The target is a CheW-like domain-containing protein from Nitrincola.

Target sequence: MPPGKEGRGEFTTAGCCVYTWISDIWLEAIRVAGRGLVDHQVSSVVPFSVLYTPQVSSEALRQDPAVTQWLRITGHSADWLLGLNVGADLIELEPAEIYPLPSLLAQRSNFEPLKALGFHQQRLVALLDVDLLEQCYRQISRI

Starting minibinder sequence: GPPIYTFSEEQAKELLDFLDKVKKNDDDDDDNEELIFIMVGKDGSTKTVRETISKENAKFLKSLL

Predicted structure:
Amino acid sequence: MPPGKEGRGEFTTAGCCVYTWISDIWLEAIRVAGRGLVDHQVSSVVPFSVLYTPQVSSEALRQDPAVTQWLRITGHSADWLLGLNVGADLIELEPAEIYPLPSLLAQRSNFEPLKALGFHQQRLVALLDVDLLEQCYRQISRI
Amino acid sequence: GPPIYTFSEEQAKELLDFLDKVKKNDDDDDDNEELIFIMVGKDGSTKTVRETISKENAKFLKSLL
């Protein structure tokens, strides 16, 4: 059971705001075990964009030359690498900056890891459940 | 500590309407849009949130919703 599940509505844990080439996301920092640069020695990096657009060909997305960095995410059995096309900042969200999704938005969402929105420094940030994000990763990796 | 603010269902509709307008008004003009929320805390307090959201940020959020 990941930390903070019982307190999900509060989101008081320090986090990592990951900037993608298309938007800002936030992942709980306790699940981010490392960062690095993508080179030919690094394998099995999954671009973040592949996780939220599964109908797009994974071959085309895997060849995205803009993925230059990775985050190592702690998993249930093994860590995995999330690919980024922009840098990532470690930020701490205050409870007043976090807004859980109301039922209307949750019902409309087609990306199950999306659990809340944050307004941080005049930016709109997507707060993601890392366990659900890992499920997306495992589905793609098994294909 | 400070109150926890939430989106009401009404504010959720306003956000969706805002995102839909960005799609409908996808011209060559300014890519930034102002987003204004009035949030209500559980203690009855209110908070006004004003953000300038890029076209790219709005499109990404809409793709998740």

All structures here, and all gains or losses in binding, are computed rather than measured.

The first design swaps the binder's glutamate 51 to threonine and serine 63 to lysine, which appears to boost predicted binding greatly. Thr51 keeps glutamate's contact with target Phe119 and adds hydrogen bonds to the backbone of target Gln122 and Leu124, while binder Thr52 gains a backbone pairing with Gln122. A short hydroxyl side chain may let this strand sit closer. In the second helix, Lys63 bonds through its backbone to target Asn110, which serine only grazed, though binder Leu64 loses a bond to target Ser109. This design becomes the incumbent, the one on which further swaps are made.

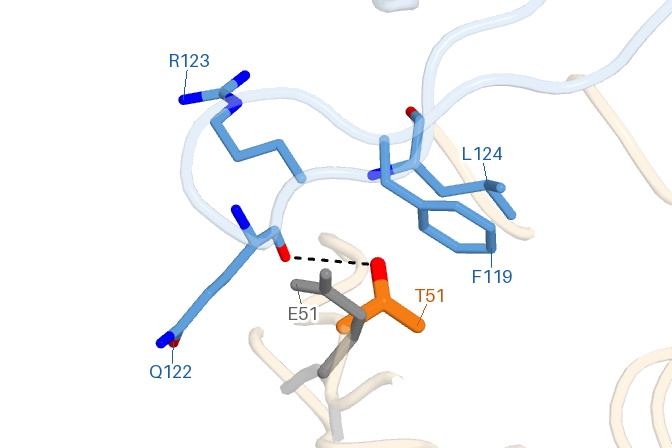
Glutamate 51 to threonine, with the old side chain gray, the new one orange, and target Phe119, Gln122, Arg123 and Leu124 blue. Only one of the repeated predictions is pictured each time, with dashes for its possible hydrogen bonds; some don't hold up in repeat predictions, and the text doesn't count them.

Introducing threonine 52 to leucine, asparagine 57 to arginine and leucine 61 to phenylalanine into the binder sharply lowers its predicted affinity. In the incumbent, Thr52 pairs with target Gln122, Asn57 bonds to the backbone of target Ile22 and Leu124, and Leu61 rests against that same leucine. The variant cannot be placed reliably, so its contacts are unknown.

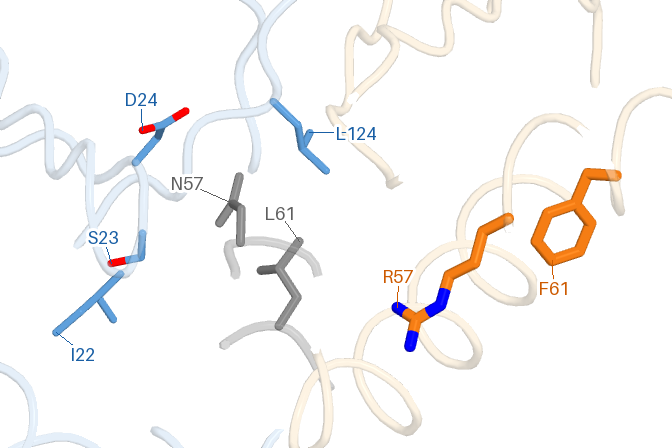
Asparagine 57 to arginine and leucine 61 to phenylalanine, laid onto the incumbent's pose beside target Ile22, Asp24 and Leu124.

Swapping only asparagine 57 to arginine and leucine 61 to phenylalanine is expected to lower affinity steeply. Again no dependable pose emerges, so the loss does not require the swap at 52. Two larger side chains on the binder's second helix may crowd the surface around target Leu124.

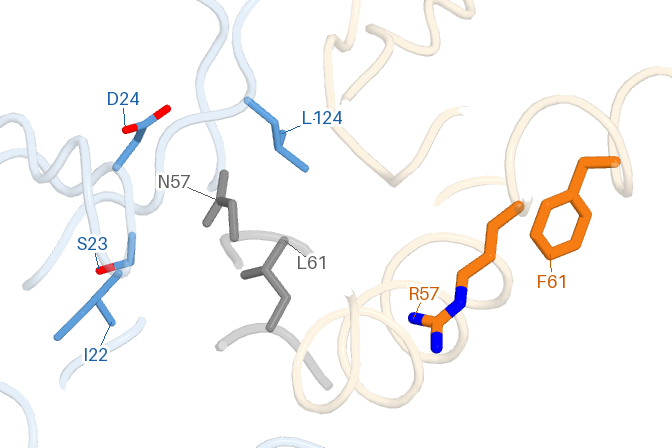
Asparagine 57 to arginine and leucine 61 to phenylalanine, laid onto the incumbent's pose near target Ile22, Ser23, Asp24 and Leu124.

Here, swapping phenylalanine 37 to isoleucine, glutamate 56 to lysine and asparagine 57 to glutamine lowers modelled binding greatly. The incumbent sets Phe37, on its first strand, against target Phe119, and Glu56 against target Trp21 and Ile22. Glutamine keeps asparagine's amide but may be too long for the same hydrogen bonding, although the uncertain pose leaves the cause open.

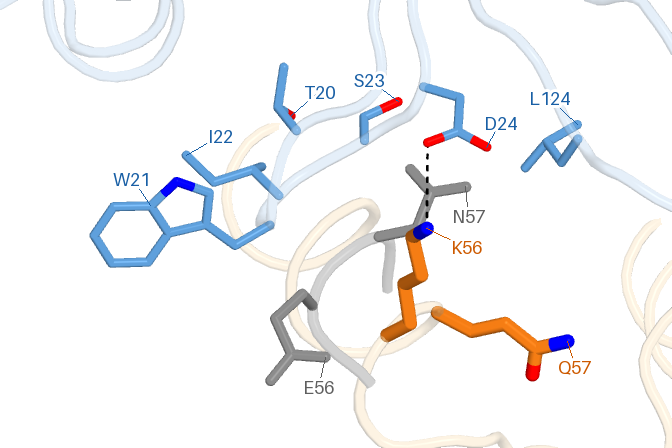
Glutamate 56 to lysine and asparagine 57 to glutamine, with target Trp21, Ile22, Asp24 and Leu124.

After phenylalanine 7 to tryptophan and leucine 16 to methionine, predicted binding deteriorates. Phe7, in the binder's opening loop, lay against target Tyr99, Pro102, Leu105 and Leu117, and Leu16, in the first helix, against target Leu104, Leu105 and Arg108. The binder now docks differently, with Trp7 on Leu104 and Met16 without a lasting contact. The larger ring may not fit where phenylalanine did.

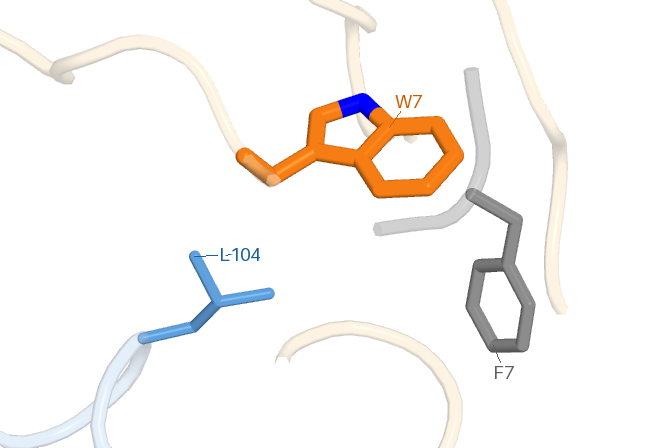
Phenylalanine 7 to tryptophan beside target Leu104, with the old binder laid onto the new pose.

The design with tyrosine 5 to phenylalanine and phenylalanine 60 to lysine is predicted to be a far weaker binder than the incumbent. Loop position 5 loses only a glancing contact with target Tyr99, but Phe60, in the second helix, was nestled among target Ser23, Ile25, Phe48 and Tyr52. In a new pose, Lys60 reaches target Leu124 and forms a salt bridge with Asp24, close to the like charge of Arg123. That ion pair seems a poor trade for aromatic packing.

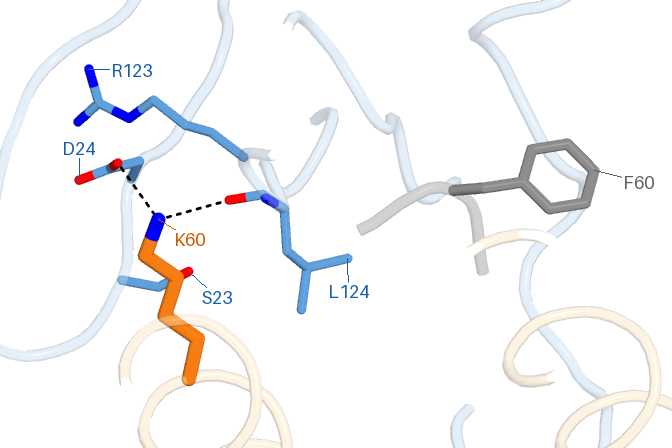
Phenylalanine 60 to lysine near target Asp24, Arg123 and Leu124, with the old binder laid onto the new pose.

In the predictions, swapping glutamate 9 to phenylalanine, lysine 13 to methionine and methionine 39 to leucine appears to compromise binding. Phe9 and Met13, in the first helix, both lean on target Leu104, but Glu9's hydrogen bonds to the backbone of target Ser103 and Leu104 disappear. On the first strand, Leu39 keeps target Tyr99 and loses Phe119. The added nonpolar contact may not repay these losses, even with a new bond from binder Thr52 to target Gln122.

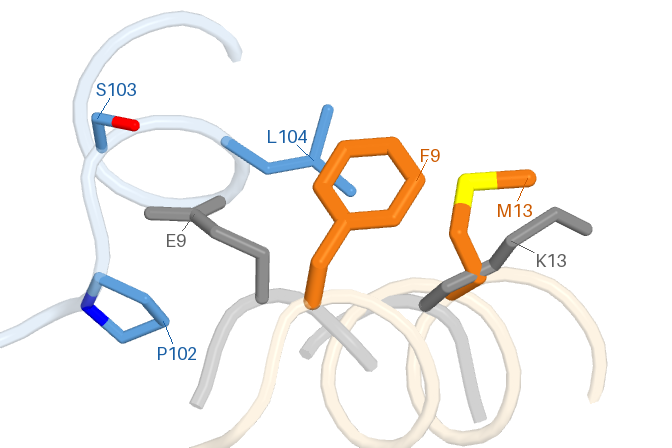
Glutamate 9 to phenylalanine and lysine 13 to methionine, with target Pro102, Ser103 and Leu104.

Introducing valine 49 to isoleucine and leucine 65 to phenylalanine raises the binder's predicted affinity. On the second strand, Ile49 reaches target Tyr99 as well as Phe119. At the chain's end, Phe65 keeps target Leu105 and Ser109 and adds Arg108 and Leu114. Both larger side chains plausibly fill spare room, although binder Asn57 loses its bond to target Leu124. This design becomes the incumbent.

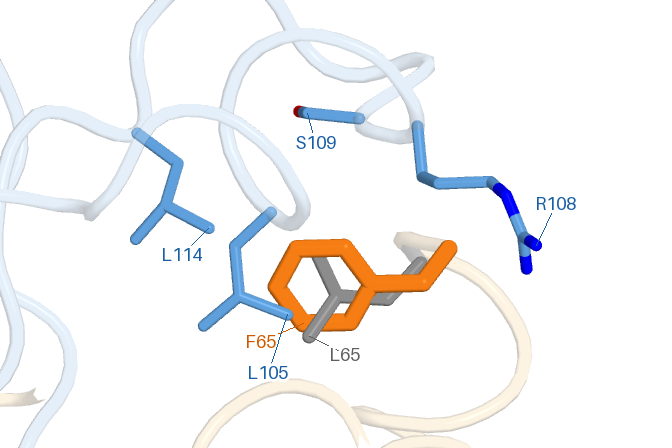
Leucine 65 to phenylalanine, with target Leu105, Arg108, Ser109 and Leu114.

Here, swapping leucine 15 to methionine, isoleucine 49 to tyrosine and phenylalanine 60 to leucine lowers computed binding severely. The binder sits differently, with the once peripheral position 15 on target Pro102 and Tyr49 holding neither Tyr99 nor Phe119 of the target. Leu60 leaves the target's Phe48 and Tyr52 and lies on Ser23, Leu124 and Val125, suggesting that hydrophobicity alone may not suffice at 60.

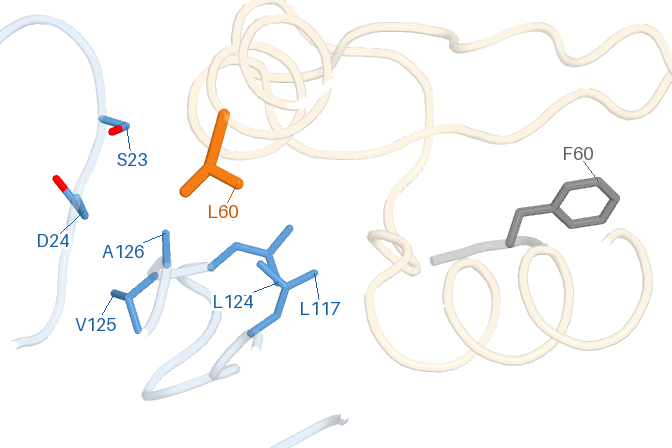
Phenylalanine 60 to leucine near target Ser23, Leu124 and Val125, with the old binder laid onto the new pose.

After asparagine 57 to arginine and phenylalanine 65 to leucine, predicted binding deteriorates greatly. Asn57 paired with the backbone of target Ile22 and Phe65 lay by target Leu105 and Leu114, but the variant has no trustworthy pose. Since earlier designs dock with Leu65, arginine is the likelier cause.

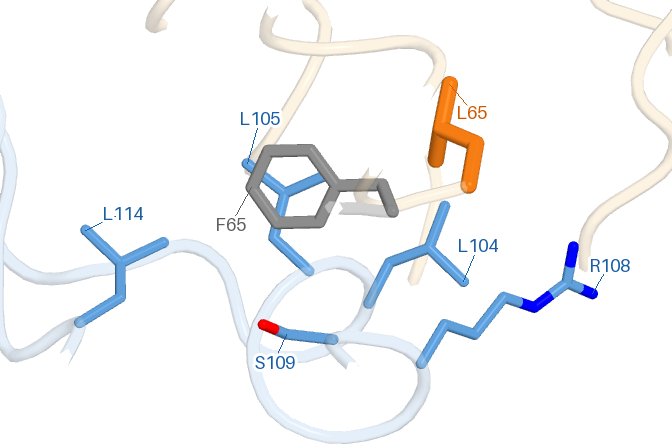
Phenylalanine 65 to leucine, with target Leu105, Arg108, Ser109 and Leu114.

With threonine 51 to tyrosine and phenylalanine 60 to lysine, the design is modelled as a much weaker binder. Tyr51 loses threonine's contact with target Phe119, and Lys60 again trades aromatic packing for a salt bridge to target Asp24. As the pose shifts, binder Lys63 gains target Trp21 and Ile22 while binder Phe7 and Glu9 lose some packing, so the disturbance seems to spread across the interface.

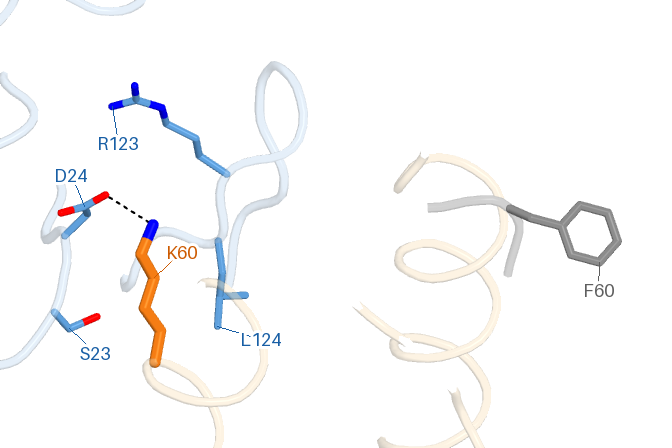
Phenylalanine 60 to lysine near target Ser23, Asp24 and Arg123, with the old binder laid onto the new pose.

By computation, swapping glutamate 9 to aspartate and leucine 16 to lysine appears roughly neutral. Glu9 bonded to the backbone of target Ser103 and Leu104, and Leu16 covered target Leu104, Leu105 and Arg108. In the altered pose neither replacement keeps a stable contact, so the contacts do not explain the tie. The incumbent stays.

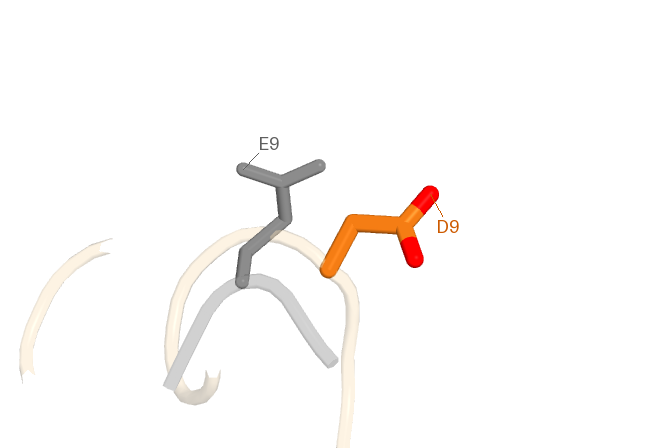
Glutamate 9 to aspartate, with the old binder laid onto the new pose and no target residue near enough to draw.

Introducing phenylalanine 37 to tyrosine and leucine 64 to glutamine greatly lowers expected affinity. The binder adopts another pose, in which Tyr37 is off target Phe119. Gln64, in the second helix, hydrogen-bonds to target Tyr52, whereas leucine touched target Phe111 and paired with the backbone of Asn110. Both swaps add polar groups where aromatic neighbours probably favor nonpolar ones.

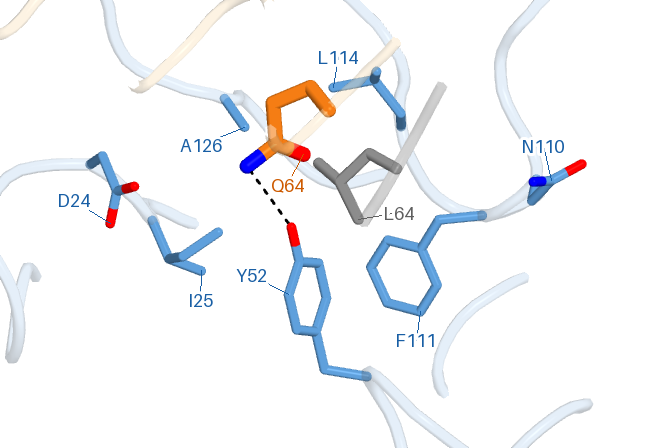
Leucine 64 to glutamine, with target Tyr52, Asn110 and Phe111.

Swapping phenylalanine 60 to threonine and leucine 64 to threonine is expected to cut affinity sharply. In a rearranged complex, Thr60 moves from the target's aromatic patch to its Leu124, Val125 and Ala126, and Thr64 leaves target Asn110 and Phe111 for Leu105, Ser109 and Leu114. Threonine is small and disfavors helices, and either property could contribute.

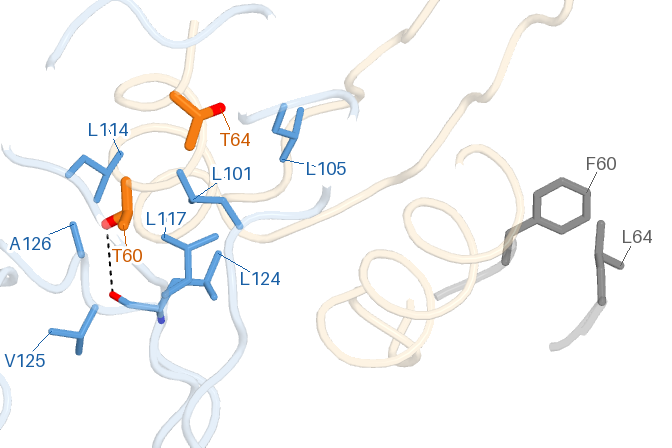
Phenylalanine 60 to threonine and leucine 64 to threonine near target Leu105, Leu114 and Leu124, with the old binder laid onto the new pose.

Here, swapping tyrosine 5 to tryptophan, asparagine 57 to methionine and lysine 63 to arginine lowers predicted binding drastically. Tyr5 brushed target Tyr99, Asn57 paired with target Ile22, and Lys63 met target Tyr52 and Asn110. As with every other replacement of Asn57, no reliable pose is found, which points to that position without isolating it.

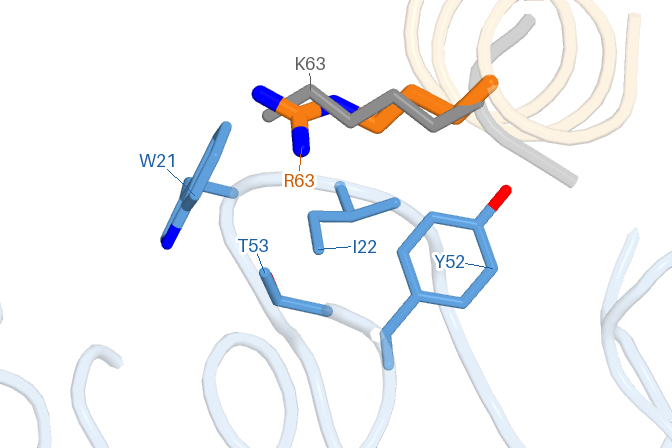
Lysine 63 to arginine, with target Trp21, Ile22, Tyr52 and Thr53.

After phenylalanine 7 to leucine and phenylalanine 60 to tryptophan, modelled binding falls steeply. Leu7 exchanges the patch around target Pro102 for Leu104. Trp60 meets only target Ser23 and Ala126, and binder Asn57 loses its pairing with target Ile22. Though aromatic, tryptophan may be too bulky for the site beside target Phe48 and Tyr52.

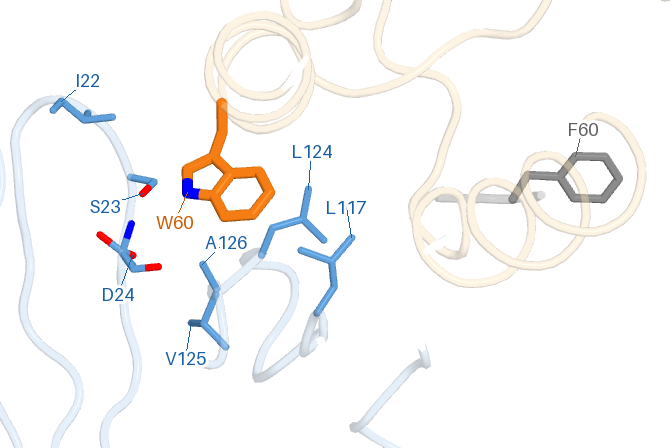
Phenylalanine 60 to tryptophan near target Ile22, Ser23 and Ala126, with the old binder laid onto the new pose.

The design with glutamate 56 to phenylalanine and leucine 64 to alanine is predicted to bind far more weakly. Glu56 lay on target Ile22 and Leu64 on target Phe111, but the new placement is too uncertain to read. Alanine may leave a gap beside Phe111, or the ring at binder position 56 may intrude.

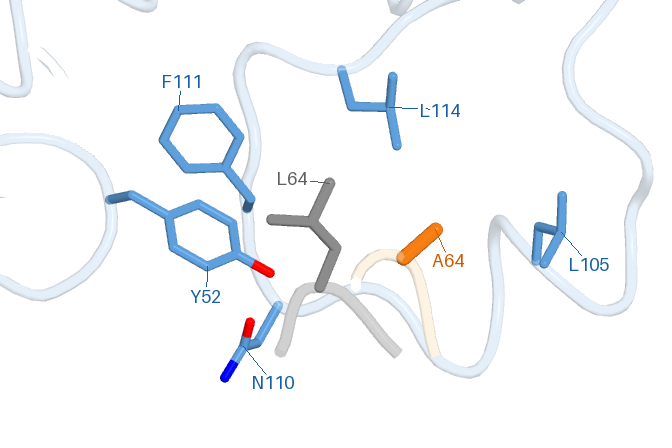
Leucine 64 to alanine, with target Tyr52, Asn110, Phe111 and Leu114.

In the predictions, swapping threonine 6 to alanine, phenylalanine 7 to methionine and glutamate 56 to alanine appears to boost binding. Position 6 still only skims target Tyr99, and position 56 stays on target Ile22. Met7 keeps target Pro102 and trades Tyr99, Leu105 and Leu117 for Phe119. Binder Lys13 and Phe60 lose their packing against target Leu104 and Ile22, respectively. The contacts do not clearly explain the gain, though methionine's flexibility or alanine's preference for helices may help. All three swaps are kept.

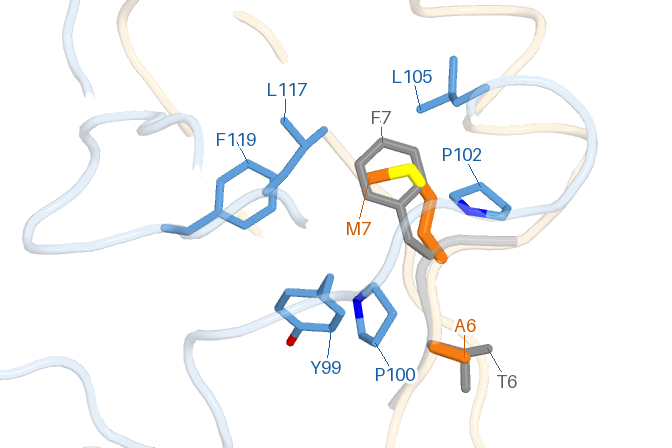
Phenylalanine 7 to methionine and threonine 6 to alanine, with target Tyr99, Pro102, Leu105, Leu117 and Phe119.

This design is the best overall, with a confidently modelled interface and far better predicted binding than the start. It carries Ala6, Met7, Ile49, Thr51, Ala56, Lys63 and Phe65.

Final sequence: GPPIYAMSEEQAKELLDFLDKVKKNDDDDDDNEELIFIMVGKDGSTKTIRTTISKANAKFLKKLF

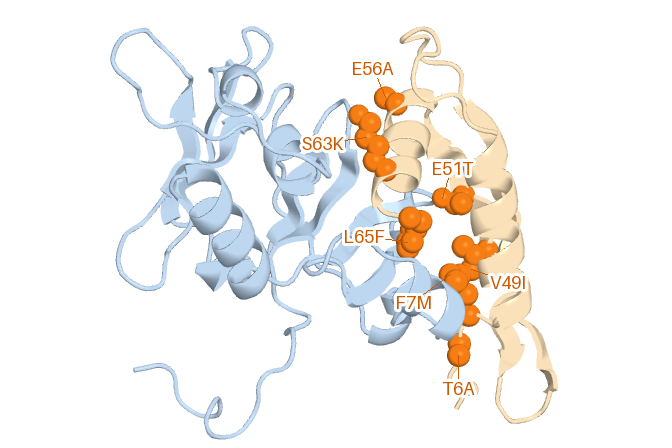
The final complex, with the target pale blue, the binder pale orange and the side chains that differ from the start as orange spheres.

Because the swaps come in groups, the preference at any one position is an inference. On the binder's second helix, the predictions favor phenylalanine at 60 against target Ile25, Phe48 and Tyr52, leucine at 64 against target Phe111, and leucine at 61 against target Leu124. They also favor a compact asparagine at 57, which in the final complex hydrogen-bonds to target Ile22, Asp24 and Leu124, and a terminal phenylalanine at 65 that reaches target Leu105 and Leu114.

On the strands, they favor nonpolar Phe37, Met39 and Ile49 around target Phe119 and Tyr99, with a small hydroxyl side chain at 51 to meet the target's backbone. Methionine or phenylalanine suits binder position 7 beside target Pro102. Binder Glu9 and Leu16 cover the region around target Leu104 but seem more negotiable.

The predictions disfavor designs with longer side chains at 57, with lysine, leucine, threonine or tryptophan at 60, with small or polar residues at 64, or with tyrosine at 37, 49 or 51. In these designs, a new salt bridge or hydrogen bond does not make up for lost packing against the target's aromatic residues.